How can a small protein grip a surface where charged and oily side chains lie side by side? This site on the ribonuclease P protein component from a Clostridiales bacterium mixes flexible lysines and arginines, which are costly to strip of water, with valines and a tyrosine, across helices, strands and loops.

The target sequence: MRWPFLSSNPFHQTLSGGKWLDKKHRLRKNRDFQYTYKKGRSLGHPLLVIVFRKTRRPETRVGFSINRKFGKAVERNRIKRQLRAITGSRIRQIKQGFDIIFVVRRKAKEASYQDLDIAVYHLLKRGRLLGGREE

The binder is a nanobody, and its starting sequence is: DVQLVESGGGLVQPGGSLRLSCAASGFTSIVLVSGWFRQAPGKEREFIGTIDGRTGEPWYAVSEKGRFTISRDNSKNTLYLQMNSLRPEDTAVYYCARLTFDGGGGVEEYWGQGTLVTVSS

A model of the two together, with the target as the first chain:
Amino acid sequence: MRWPFLSSNPFHQTLSGGKWLDKKHRLRKNRDFQYTYKKGRSLGHPLLVIVFRKTRRPETRVGFSINRKFGKAVERNRIKRQLRAITGSRIRQIKQGFDIIFVVRRKAKEASYQDLDIAVYHLLKRGRLLGGREE
Amino acid sequence: DVQLVESGGGLVQPGGSLRLSCAASGFTSIVLVSGWFRQAPGKEREFIGTIDGRTGEPWYAVSEKGRFTISRDNSKNTLYLQMNSLRPEDTAVYYCARLTFDGGGGVEEYWGQGTLVTVSS
Repeated sequence: MRWPFLSSNPFHQTLSGGKWLDKKHRLRKNRDFQYTYKKGRSLGHPLLVIVFRKTRRPETRVGFSINRKFGKAVERNRIKRQLRAITGSRIRQIKQGFDIIFVVRRKAKEASYQDLDIAVYHLLKRGRLLGGREE
Repeated sequence: DVQLVESGGGLVQPGGSLRLSCAASGFTSIVLVSGWFRQAPGKEREFIGTIDGRTGEPWYAVSEKGRFTISRDNSKNTLYLQMNSLRPEDTAVYYCARLTFDGGGGVEEYWGQGTLVTVSS
């Protein structure tokens, strides 16, 4: 498992086999995060919380919430990049038409990439968000 | 000030039952999830389960399914953990936790101080 910043070369930030989360699948606007928090369903895990809701859009959008108390900017950016890589590699397996937020808990600071990937998978399965087309 | 206070712990014999309570006060934020954790001596804190703050739908860690039930009473702002068929390995400090959203884009995590459960003859 590779982190985007293990290399001093900035182009290596996208090394994970081109599975980076495409822009159309990114939840970006603060108002969309707020709406999802207010109207969505939430499921807990030791490392993450998933918050999600059905939308009228054709694509699923994924966002990440990391409290400033989690750590320094470098640490927050690292875990965000890991989660983008994880969700990007799984986006074809995720049901479309949802807004999804992964809220990062403090315990995730000590988690490996594999631990985060397992957490994401379990939360998606529990939320019945798996079932998109296979590649 | 926001506060989570666990109660209901104590000494119980194997096979017994306990009901833990987590009283919440001072919260004005939207509750995303509430949940229960435990920490046995010398071990990492262990996840038990959560309840969705909006729907009340519970979810349990696979290892605890069937013996523990999470519920809530909104009129008392209290979360419960019903523990049945207790075993010595259930001896731990039990914590409730809450993840909230306050409308400013901030998500905050709160923990209680814990209540001790001892399962021993």

Residues are numbered sequentially along each chain, not by an antibody scheme, and CDR1, CDR2 and CDR3 are the nanobody's binding loops. However believable they seem, the structures and binding effects described here are computed, not measured. Each step makes one mutation in the running best, initially the starting design, and is compared with it.

What happens with asparagine in place of Arg54, in the binder's CDR2?

Prediction: The calculation disfavors it. Arginine lies against the target's Lys39, and the shorter, neutral asparagine may not reach as far. The variant has no reliable modelled pose to confirm this, and Arg54 stays.

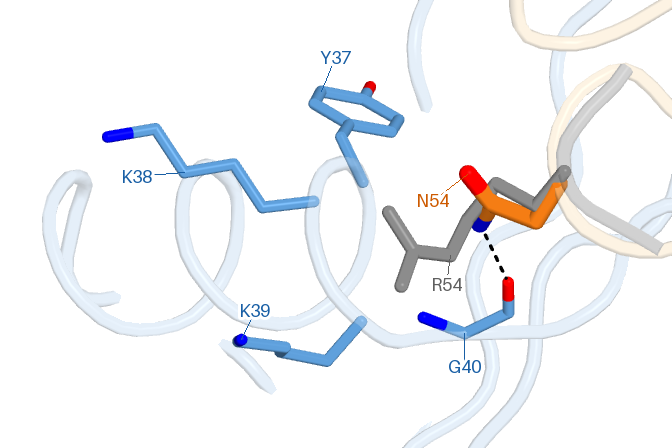
Asparagine (orange) in place of Arg54 (gray), with target Tyr37, Lys38, Lys39 and Gly40 in blue. Dashes in these pictures mark polar contacts in a single prediction; the text goes by what most predictions agree on, which may be fewer bonds.

How does alanine fare in place of Glu109, in CDR3?

Prediction: Predicted affinity is far lower. Glutamate forms a salt bridge with the target's Arg105, which a methyl group cannot do. The variant's placement is uncertain, but losing that charge pair is the likely cost.

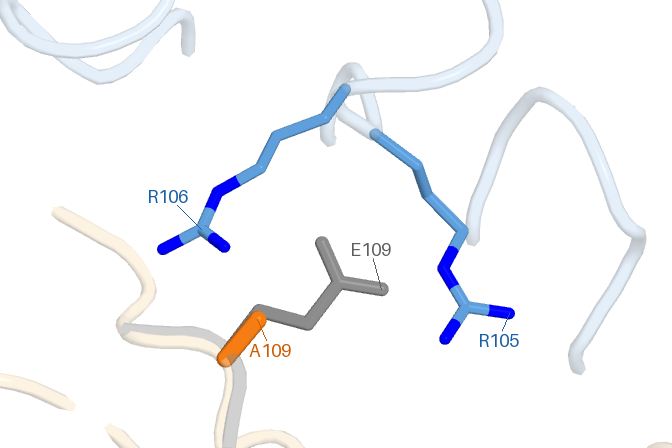
Alanine in place of Glu109, overlaid on the earlier pose, with target Arg105 and Arg106.

What follows from tryptophan in place of Leu32, in CDR1?

Prediction: The mutation is predicted to weaken binding greatly. Leucine rests against the target's Tyr37, whereas no dependable arrangement emerges with tryptophan. Its double ring may be too bulky for the space.

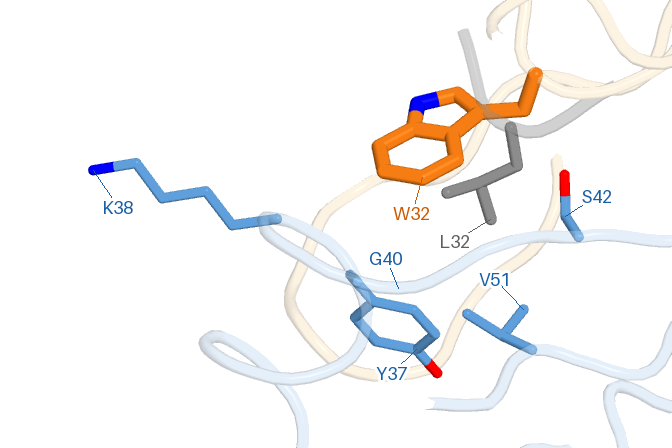
Tryptophan in place of Leu32, with target Tyr37, Ser42 and Val51.

What does phenylalanine do in place of Asp52, in CDR2?

Prediction: It is strongly disfavored by the calculation. Aspartate touches the target's Arg41 and Ser42 and hydrogen-bonds to the Ser42 backbone. The new contacts are unresolved, but a phenyl ring presumably forfeits both that bond and a negative charge beside the arginine.

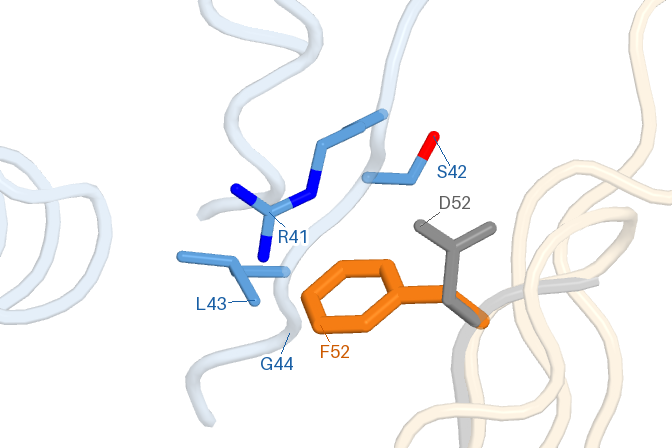
Phenylalanine in place of Asp52, overlaid on the earlier pose, with target Arg41 through Gly44.

What is the effect of alanine in place of Glu108, in CDR3?

Prediction: Binding is predicted to weaken sharply. This glutamate hydrogen-bonds to the target's Asn67 and forms a salt bridge with its Lys69. Alanine's side chain can do neither, which may explain why the variant cannot be placed with confidence.

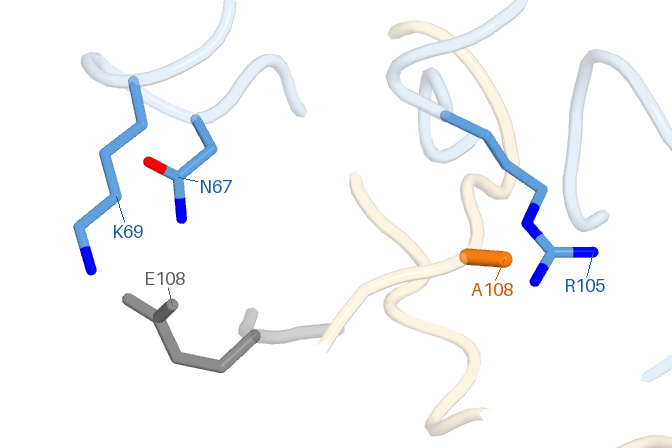
Alanine in place of Glu108, overlaid on the earlier pose, with target Asn67, Lys69 and Arg105.

Back in CDR1, what about phenylalanine in place of Leu32?

Prediction: Predicted affinity is much lower. Aromatic rings can stack, yet trading leucine's contact with the target's Tyr37 for a ring yields no trustworthy pose. Being hydrophobic is apparently not enough here.

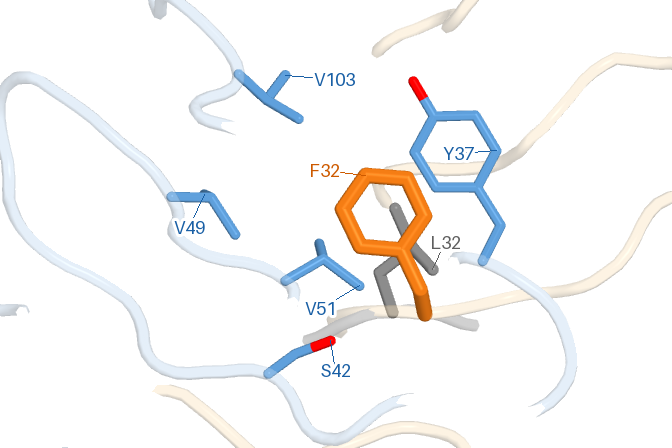
Phenylalanine in place of Leu32, with target Tyr37, Val49 and Val51.

And glutamine in place of Leu32?

Prediction: The calculation heavily disfavors this too. Glutamine is closer to leucine in size, but its amide would probably lose water beside the target's Tyr37 without gaining good partners. Its actual position remains uncertain.

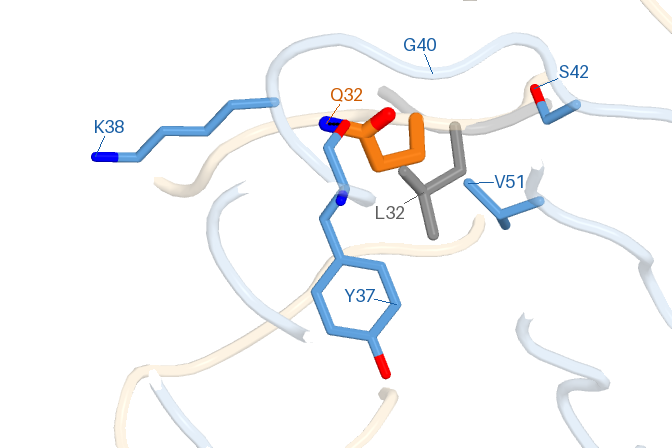
Glutamine in place of Leu32, with target Tyr37, Ser42 and Val51.

What comes of glutamate in place of Arg54, in CDR2?

Prediction: This step is predicted to weaken binding greatly. An acid might seem a natural partner for the target's Lys39, which arginine touches, but no convincing pose results. The contacts do not explain why, so nearby charge alone is a poor guide.

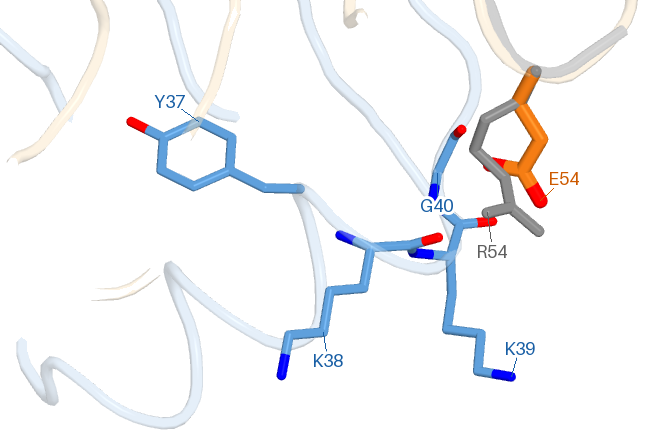
Glutamate in place of Arg54, overlaid on the earlier pose, with target Tyr37 through Gly40.

How does tyrosine compare in place of Arg54?

Prediction: Computed affinity is far lower. Arginine's contact with the target's Lys39 gives way to an ill-defined complex. A rigid ring may be unable to follow the path of the long, flexible arginine.

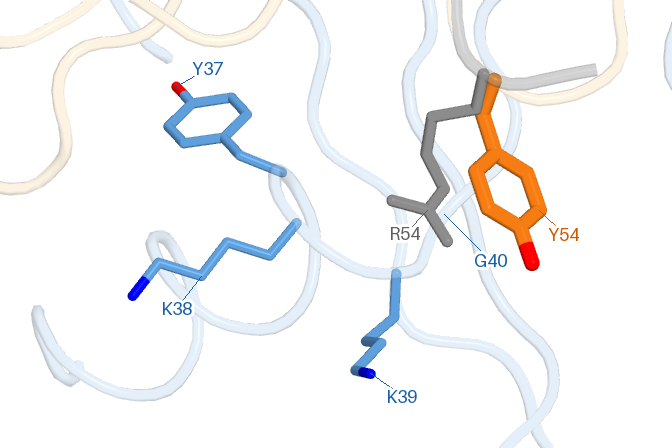
Tyrosine in place of Arg54, overlaid on the earlier pose, with target Tyr37 through Gly40.

What happens with glutamate in place of Asp52, in the same loop?

Prediction: Predicted affinity is higher. Glutamate keeps aspartate's contacts with the target's Arg41 and Ser42, including the hydrogen bond to the Ser42 backbone, and adds a salt bridge to Arg41. One extra methylene probably brings the charge within reach. Glu52 joins the running best.

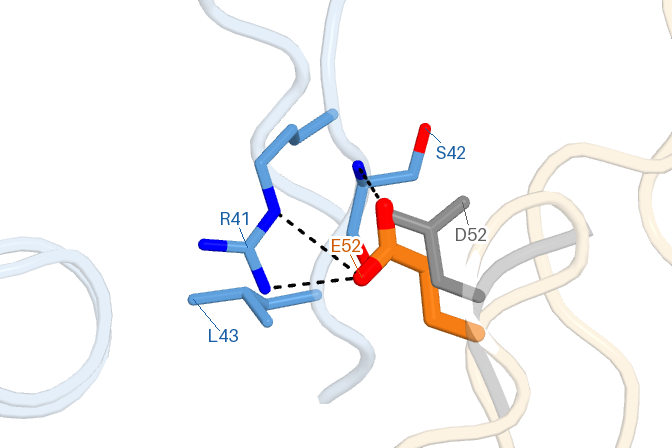
Glutamate in place of Asp52, with target Arg41, Ser42 and Leu43.

What about arginine in place of the binder's new Glu52?

Prediction: It is strongly disfavored by the calculation. The mutation removes the acid that pairs with the target's Arg41 and bonds to its Ser42 backbone. Repulsion between arginines is plausible, though the pose is too uncertain to show it. Glu52 stays.

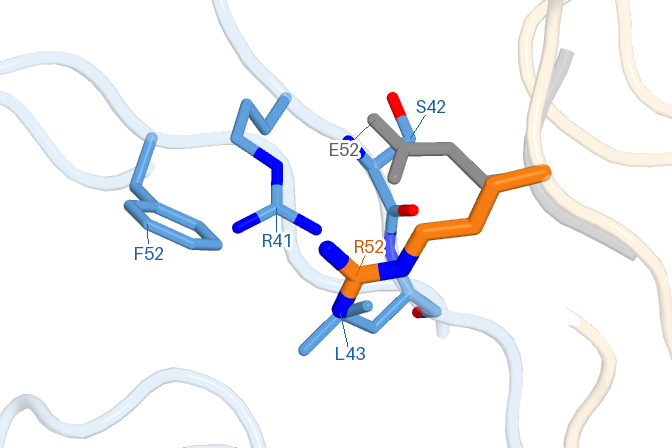
Arginine in place of Glu52, overlaid on the earlier pose, with target Arg41, Ser42 and Leu43.

How does valine fare in place of Leu32, in CDR1?

Prediction: Much weaker binding is predicted. Valine is one carbon shorter and may fall short of the target's Tyr37, which leucine reaches. The model offers no secure set of contacts for it.

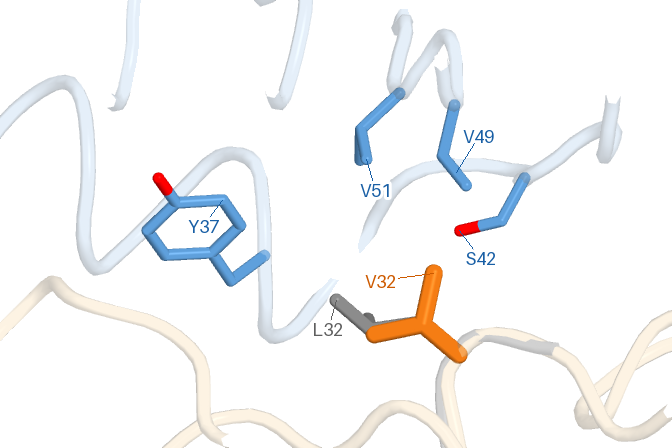
Valine in place of Leu32, overlaid on the earlier pose, with target Tyr37, Val49 and Val51.

What does tyrosine do in place of Phe101, in CDR3?

Prediction: The calculation favors it. Both rings lie against Gln34, Tyr37 and Lys38 of the target, while the binder's Val107 regains a contact with target Val103 seen in the starting design. The hydroxyl may suit these partly polar surroundings, but it makes no modelled hydrogen bond to the target, so the cause is unclear. Tyr101 is carried forward.

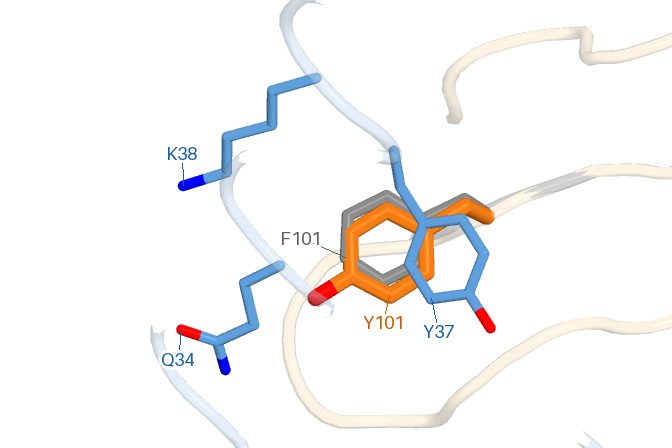
Tyrosine in place of Phe101, with target Gln34, Tyr37 and Lys38.

And tyrosine in place of Leu32, in CDR1?

Prediction: Here predicted affinity is far lower. Leucine's fit against the target's Tyr37 has no reliable counterpart in the variant. As with the other rings tried at this position, a mismatch in shape seems likely.

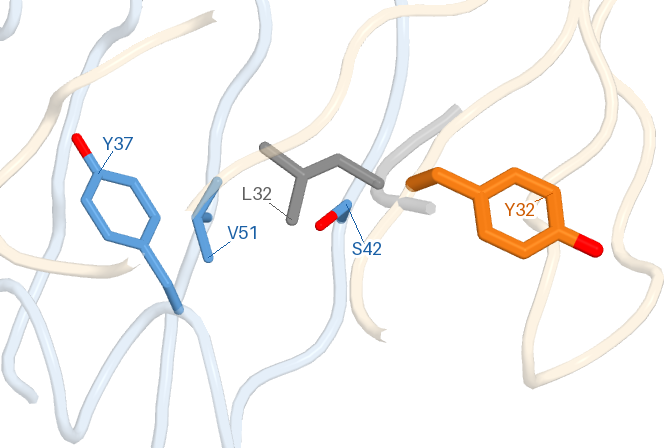
Tyrosine in place of Leu32, overlaid on the earlier pose, with target Tyr37, Ser42 and Val51.

What follows from valine in place of Leu99, in CDR3?

Prediction: The mutation is predicted to strengthen binding greatly. Valine keeps leucine's contact with the target's Val49 and also meets its Arg105. The binder's Glu109 now presses against Arg105 and hydrogen-bonds to the backbone of target Arg106, while binder Val33 reaches target Gly44. A close approach of like charges, binder Glu44 and target Glu110, also disappears. The smaller side chain may let the surfaces settle together more closely. Val99 enters the running best.

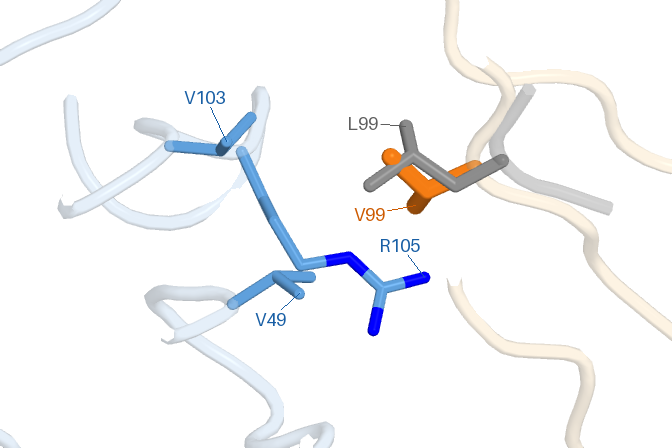
Valine in place of Leu99, with target Val49, Val103 and Arg105.

What is the effect of tryptophan in place of Arg54, in CDR2?

Prediction: The calculation disfavors it by a wide margin. In the running best, arginine now hydrogen-bonds to the backbone of the target's Lys38, whereas tryptophan only grazes Lys38 and Gly40. Binder Glu44 also returns to the vicinity of target Glu110. Both changes may contribute, and Arg54 stays.

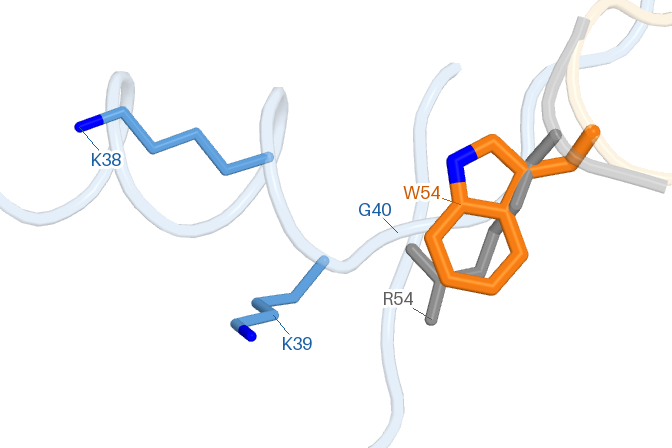
Tryptophan in place of Arg54, with target Lys38, Lys39 and Gly40.

How does isoleucine compare in place of Leu32, in CDR1?

Prediction: Predicted affinity is much lower. Leucine by now touches both Tyr37 and Val51 of the target, while its isomer keeps only Tyr37. The neighboring binder Val33 loses target Ser42, Leu43 and Gly44. New contacts, from binder Phe37 to target Arg105 and binder Val107 to target Ser65, apparently do not compensate. Branching nearer the backbone may shift the loop.

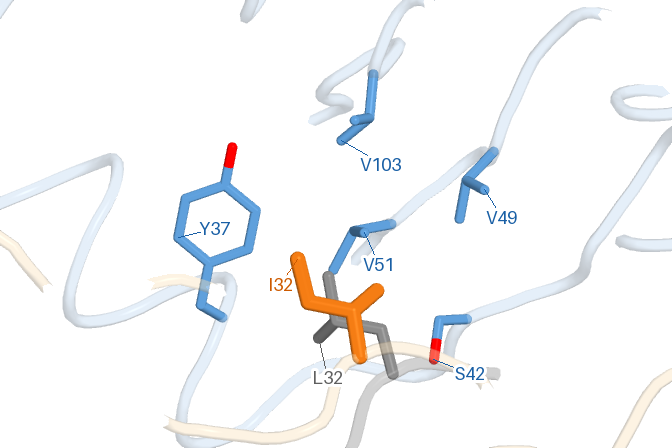
Isoleucine in place of Leu32, with target Tyr37, Ser42 and Val51.

The best design overall carries glutamate in place of Asp52, valine in place of Leu99 and tyrosine in place of Phe101, and its predicted affinity is far higher than the starting design's.

Its sequence: DVQLVESGGGLVQPGGSLRLSCAASGFTSIVLVSGWFRQAPGKEREFIGTIEGRTGEPWYAVSEKGRFTISRDNSKNTLYLQMNSLRPEDTAVYYCARVTYDGGGGVEEYWGQGTLVTVSS

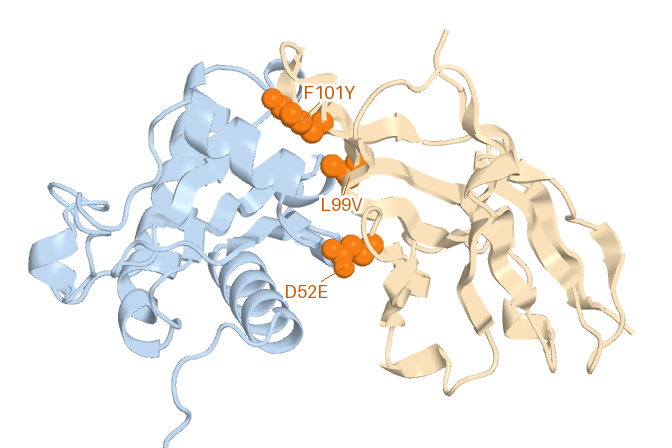
The final complex, with the target pale blue, the binder pale orange, and binder Glu52, Val99 and Tyr101 as orange spheres.

The predictions favor a binder whose acids reach particular basic residues on the target: Glu52 to Arg41, Glu108 to Lys69 and Glu109 to Arg105. Binder Glu57 also pairs with Arg41, though no step tests it.

Among the packing positions, they favor leucine at binder position 32 against target Tyr37 and Val51, a compact valine at 99 against target Val49 and Arg105, and tyrosine at 101 along the target's helix. At binder position 54 they prefer arginine, modelled as bonding to the target's backbone, over every alternative tried.

By the same predictions, the things to avoid are removing or reversing the tested acidic charges, adding an acid at 54 merely because lysines are near, and altering the size, polarity or even the branching of the binder's Leu32.